The starting design was a 63-residue minibinder that laid its first helix along a helix and neighbouring loops of the target, FMN reductase (NADH) RutF from Acetobacteraceae, while its second helix reached the adjoining strands. All structures and outcomes here were computed, and none was measured in an experiment.

The target sequence: MPDRLPLPKHVFRDAMARLASAVTIVTTDGAGGRHGFTASAVCSVSDDPATLLVCVNRSASTHAHLVANGLLGINILTHDQESLSTLFGSSRHDMETRFAAGRWKRGEIGMPLLVDALVSMECRIAQMQEVGTHTVMFVEPLCAEFLRSDISGLVWFDRAYRRA

The starting binder: MSEAERRHLEGYLRQLRLARILADKRIAYMIRRGASPEDVEARRRFNEKNIDQPIREVEARLA

Structure prediction before any mutation:
Amino acid sequence: MPDRLPLPKHVFRDAMARLASAVTIVTTDGAGGRHGFTASAVCSVSDDPATLLVCVNRSASTHAHLVANGLLGINILTHDQESLSTLFGSSRHDMETRFAAGRWKRGEIGMPLLVDALVSMECRIAQMQEVGTHTVMFVEPLCAEFLRSDISGLVWFDRAYRRA
Amino acid sequence: MSEAERRHLEGYLRQLRLARILADKRIAYMIRRGASPEDVEARRRFNEKNIDQPIREVEARLA
């Protein structure tokens, strides 16, 4: 095996910028109130059992609430929800400010769900694995709502929002 | 351990300790609402694996 070093961070980030990803808002609620953040590191894992993953920075304020609650909502965004995505993706805005934007309801399991998302799911966190600065959370969707059927999704590609 | 690595672990430890406080409140709530002993025990096992064990591991690395 030749000796090889890991990719430099900026090369890796540039490569990942070209991997088109659906934009979501991940939410949770519990003793600490509503929390949420914009996530594009979401991926299907299995359909038997239904499982997906979400990668969460361990230093983000939402991380502790996700771990403590053991439950989360995944809200898949429509192409016309760029401003909401930007709001939930900026550490400059507290949770009161974030949730004042958009229309939110309480899901069947108690997670904040975006009323006009493309799709919303409520999930149980089944497993967690630490990788570097992040936690990979393997989650099992328990409920799903298909809220808007005739609109394109929001995509993140080449460091810009795109329409699916 | 680098200074940057230490600061990261210290931040993570603070988040884990917050999670433990919140998770204990969730257990108390479940009990008050009449959750079955089985459901409470499953939640305690989840918290041990995902909160308490990581706290011990991070504390050991920071020692």

In the binder's first helix, L18, A19, L22 and A23 covered a patch formed by target A64, H65, V67 and A68. On one side, binder H8 and Y12 met target R58, and on the other, binder R26 met target N69. From the second helix, F46 rested on target I125 and M128, and I51 on target V67.

The first mutant, A23V+I51L, was expected to reduce affinity. Binder A23 had sat against target A68 and I51 against target V67, but the mutant could not be placed reliably. A branched valine may have crowded the helices, though neither substitution was tried alone. The starting design remained the running best.

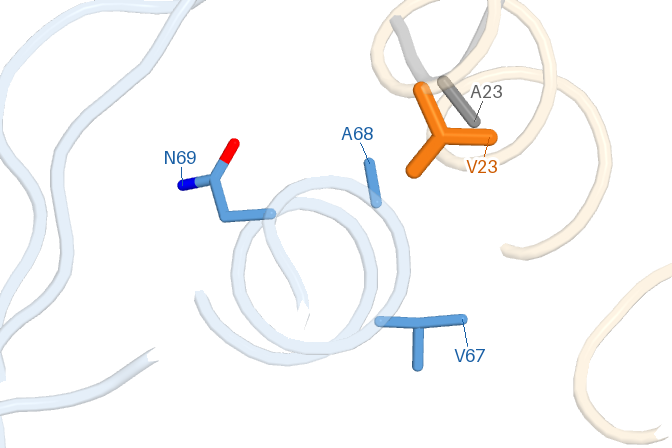
A23V is overlaid on the earlier pose near target V67, A68 and N69, with the old side chain gray, the new one orange and target residues blue. Dashes in these pictures mark polar contacts in a single prediction; only those that persist from model to model count as bonds in the text.

I21P+R43F was expected to enhance affinity, and it became the running best. On the second helix, R43 had hydrogen-bonded to the backbone of target N69, and phenylalanine lay against that residue instead. Binder position 21 made no lasting contact before or after, while binder Q15 picked up target S59, A60 and S61. The ring may have suited this edge, or proline may have adjusted the first helix.

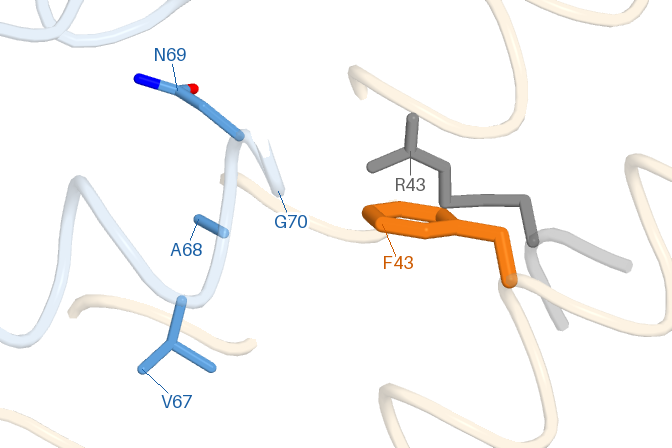
R43F is shown beside target V67, A68, N69 and G70.

With Q15N+L22Y, affinity was expected to fall sharply. Binder Q15 had reached target S59 through S61 and A64, and L22 had nestled among target A31, H65 and A68. No dependable pose emerged, perhaps because asparagine was too short or tyrosine too bulky.

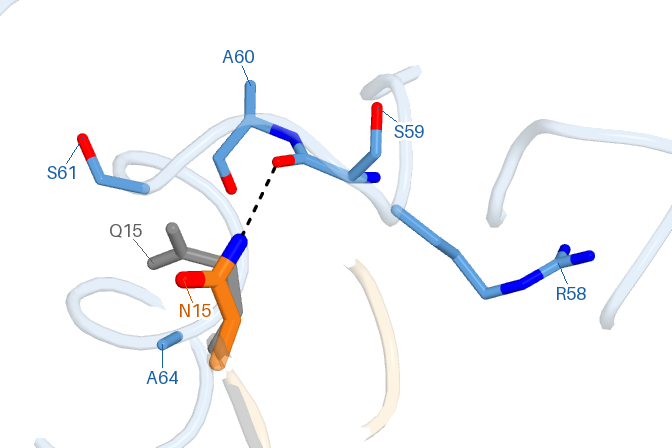
Q15N appears with target R58, S59, A60, S61 and A64.

Next came H8D+R26N, which was expected to enhance affinity greatly. Binder H8 had bonded to the backbone of target T133. D8 instead formed a salt bridge and a backbone hydrogen bond with target R58, and touched target G132. Farther along the helix, R26 had only grazed the surface, whereas N26 hydrogen-bonded to target N69 and the backbone of A31 and A68. Binder Q15 also gained bonds to target H63 and the R58 backbone, although Y12 lost its bond to target E130. Short polar side chains apparently fastened the helix on both sides of the central patch, and both substitutions were carried forward.

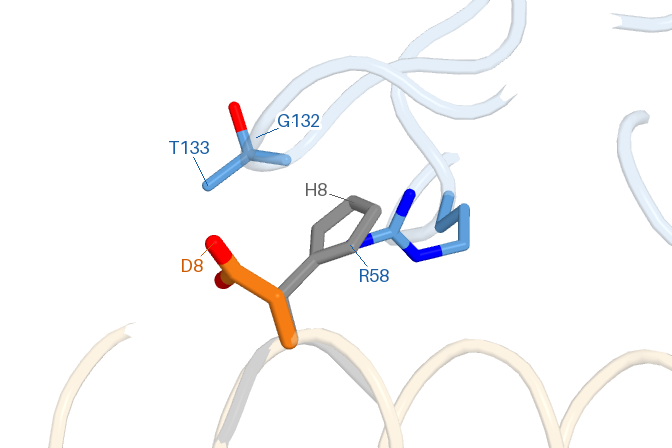
H8D is seen near target R58, G132 and T133, with the old binder overlaid on the new pose.

For D8N+A23P, the expectation was a large loss of affinity. Neutral N8 gave up the salt bridge to target R58 and turned to target N57 and T133, and binder Q15 also let go of R58. P23 still touched target A68, but proline lacks the backbone hydrogen a helix uses, so distortion may have compounded the lost charge.

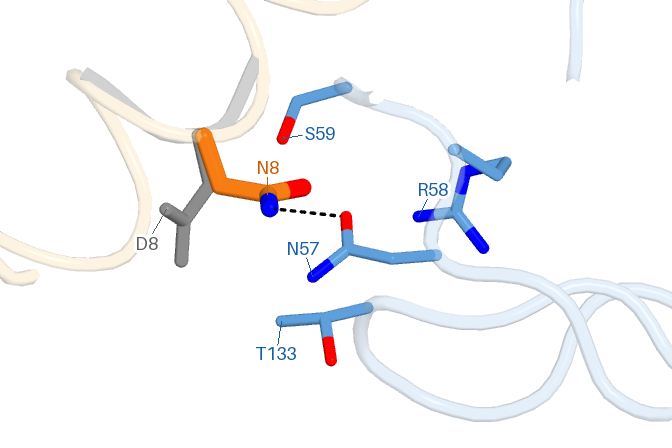
D8N is drawn with target N57, R58, S59 and T133, the old binder superimposed on the new pose.

Q15T+L22F was expected to reduce affinity severely. Binder Q15 had been bonding to target H63 and the backbone of R58 and A64, while L22 lay on target H65 and A68. The mutant's position was uncertain. Threonine plausibly lacked glutamine's reach, and phenylalanine may have fitted poorly in leucine's place.

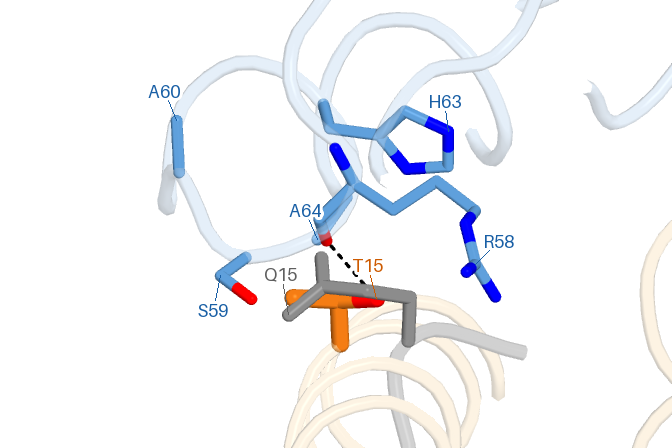
Q15T is shown among target R58, S59, A60, H63 and A64.

L18F+A19G also brought a steep drop in expected affinity. Binder L18 had only brushed target A64, and F18 found target H65. However, A19 had fitted against target A64, V67 and A68, and glycine scarcely reached them. Binder D8 and Q15 lost backbone hydrogen bonds with target R58 too. Removing the methyl group may have left a gap and loosened the helix.

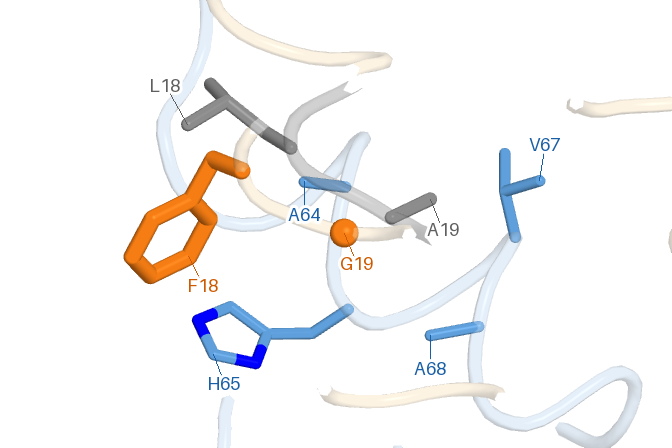
L18F and A19G face target A64, H65, V67 and A68.

The mutant A19I+F43V was expected to bind far more weakly, and it yielded no trustworthy pose. Binder F43 had by then only skimmed target N69, whereas A19 sat snugly on the target helix. Crowding by isoleucine therefore seemed the likelier cause, although the pair could not be separated.

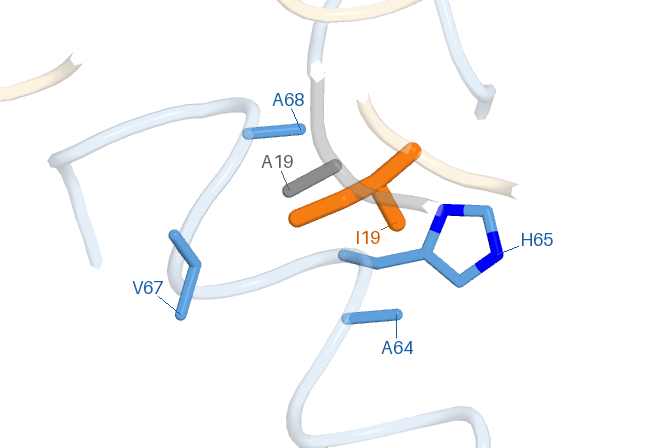
A19I is pictured opposite target A64, H65, V67 and A68.

Q15N+A19D was expected to reduce affinity greatly as well. Without a reliable pose, only the old contacts offered clues. Shortening binder Q15 could have broken its hydrogen bonds, and aspartate would have pressed a charge against nonpolar target A64, V67 and A68.

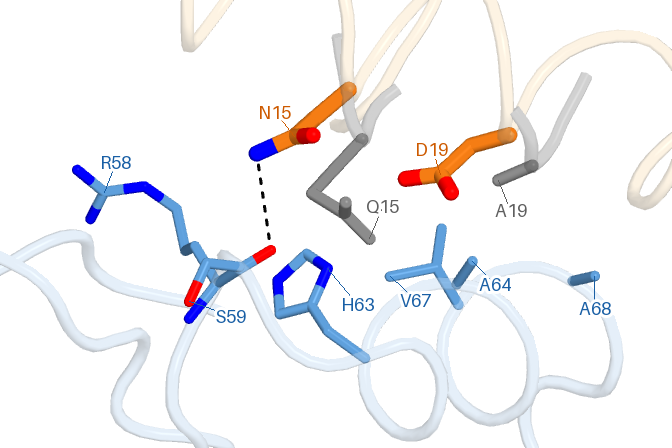
Q15N and A19D appear with target R58, H63, A64, V67 and A68.

With Q15Y+N26V, expected affinity fell a long way. Both binder amides had hydrogen-bonded to the target backbone, and their replacements gave no convincing placement. Valine has no side-chain hydrogen bonds to offer, and tyrosine probably could not reproduce glutamine's geometry.

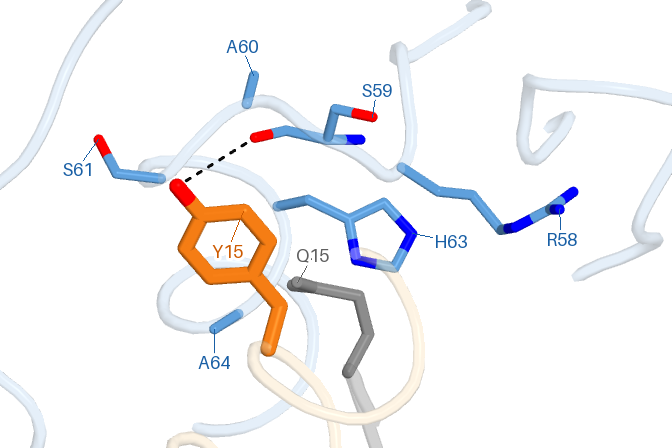
Q15Y is displayed beside target R58 through S61, H63 and A64.

G11D+Y12K was expected to reduce affinity substantially. Binder G11 had hardly met target R58, and D11 made a salt bridge with it. Yet K12 kept only target E130, whereas the tyrosine had also lain against R58. Binder D8 lost its backbone bond with target R58, and Q15 its bond to target H63. An added charge pair apparently could not make up for disturbing that arrangement.

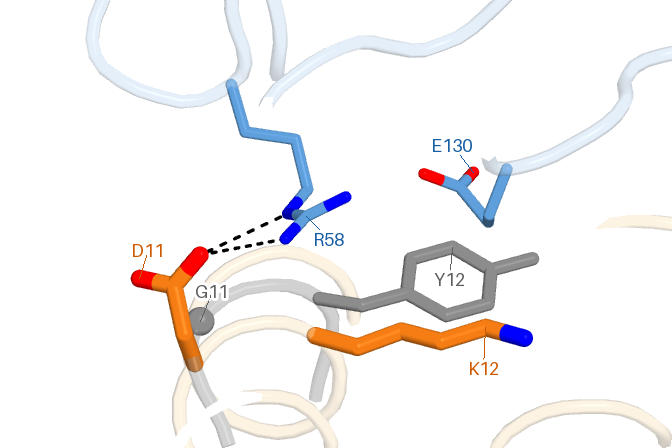
G11D and Y12K are shown with target R58 and E130.

For D8E+I51L, the prediction was reduced affinity. Binder E8 retained the charge and the contact with target G132, but lost both the salt bridge and the backbone bond with target R58. L51 touched target V67 as isoleucine had, while binder Q15 lost its bonds to target H63 and A64. This suggested that length mattered at position 8, though leucine may have contributed.

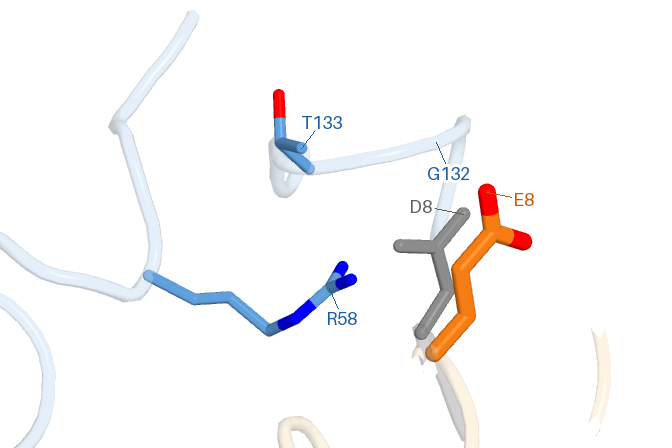
D8E is drawn near target R58, G132 and T133.

L22V+F43L was expected to weaken binding considerably. Binder L22 had covered target H65 and A68, and F43 had lightly touched target N69. No firm pose was found, but valine is shorter than leucine and less comfortable in a helix, which may have undermined the central packing.

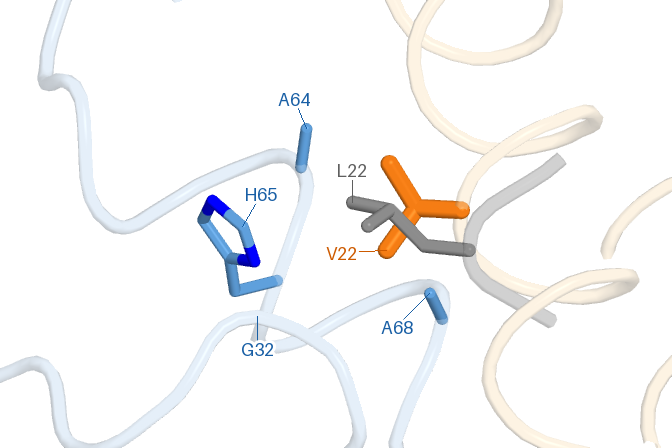
L22V is seen with target G32, A64, H65 and A68.

D8H+N26Q carried a large expected reduction in affinity. Histidine returned to target T133 and abandoned R58, and binder Q15 lost its bonds to target R58 and H63. Q26 merely leaned on target N69, without asparagine's hydrogen bonds, so the same amide on a longer arm seemed a poor match.

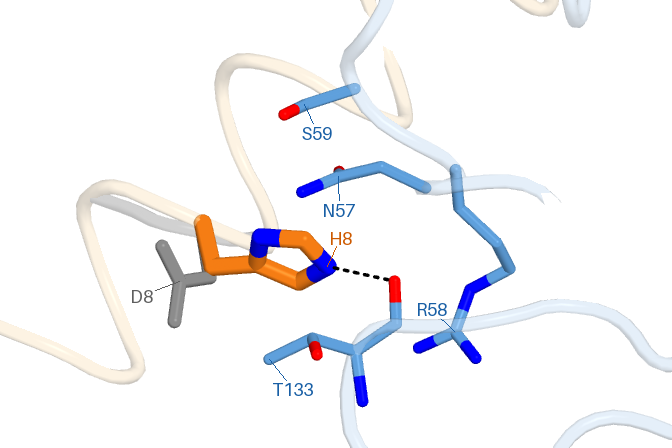
D8H appears beside target N57, R58, S59 and T133, with the old binder laid over the new pose.

Y29R+M30L was expected to enhance affinity. Neither of these first-helix positions had held a steady contact, and L30 still did not. R29, however, lay along target G30 and A31 and hydrogen-bonded to the G30 backbone. Arginine's long reach to this loop was the likelier explanation, and both substitutions entered the running best.

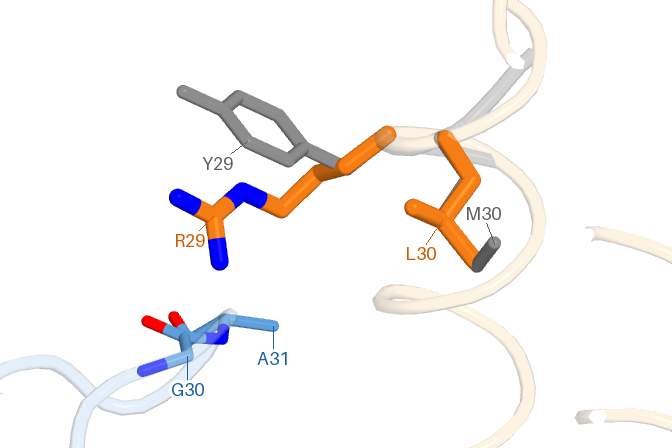
Y29R and M30L are shown with target G30 and A31.

A19G+R29A was expected to reduce affinity markedly. Binder A29 no longer held the target's G30 loop, and G19 lost target V67 and only grazed A64 and A68. As in the earlier glycine mutant, binder D8 and Q15 lost backbone bonds with target R58, hinting that central packing supported those polar contacts.

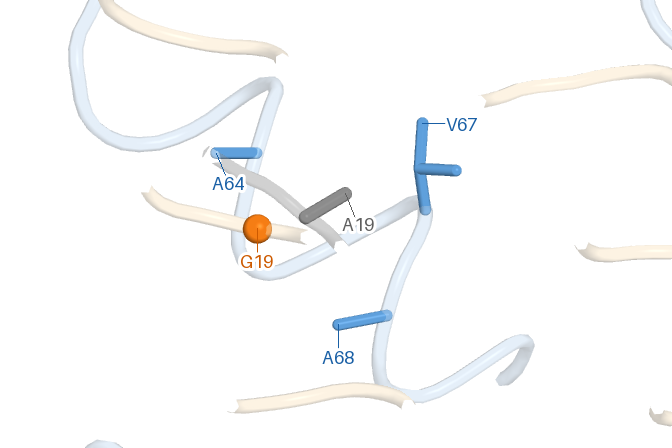
A19G is pictured with target A64, V67 and A68.

The best design overall was thus H8D+I21P+R26N+Y29R+M30L+R43F. Its interface was modelled with confidence, and its expected affinity was far above that of the start.

Its sequence: MSEAERRDLEGYLRQLRLARPLADKNIARLIRRGASPEDVEAFRRFNEKNIDQPIREVEARLA

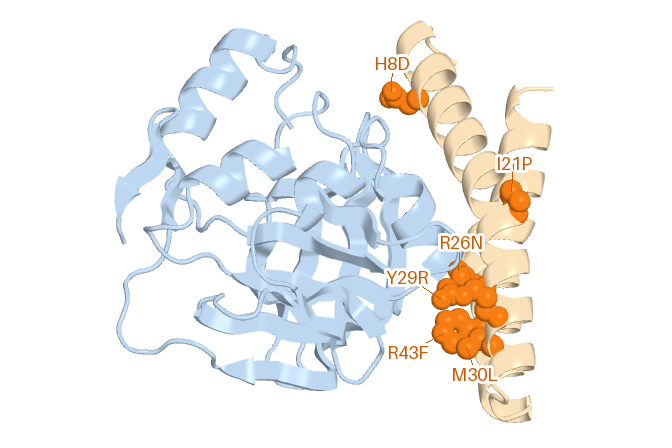
The whole final complex shows the target in pale blue and the binder in pale orange, with side chains that differ from the start as orange spheres.

So what did this target want? Substitutions always came in pairs, which left each positional preference an inference. At the centre, the predictions favored compact nonpolar side chains against target A64, H65, V67 and A68: alanine at binder positions 19 and 23, and leucine at 22. On one flank they favored D8 paired with target R58, Y12 lying against R58 and E130, and Q15 reaching target H63 and the nearby backbone. On the other, they favored the short amide of N26 at target A31, A68 and N69, and the long R29 at target G30. The second helix added nonpolar support, with F43 on target L71, F46 on target G70 and I125, and I51 on target V67.

The predictions went against mutants that shrank, enlarged or charged binder position 19, put a ring or valine at 22, or replaced D8, Y12, Q15, A23, N26 or I51. Even close chemical relatives fared poorly, suggesting that this surface asked for a particular side-chain length as much as a particular chemistry.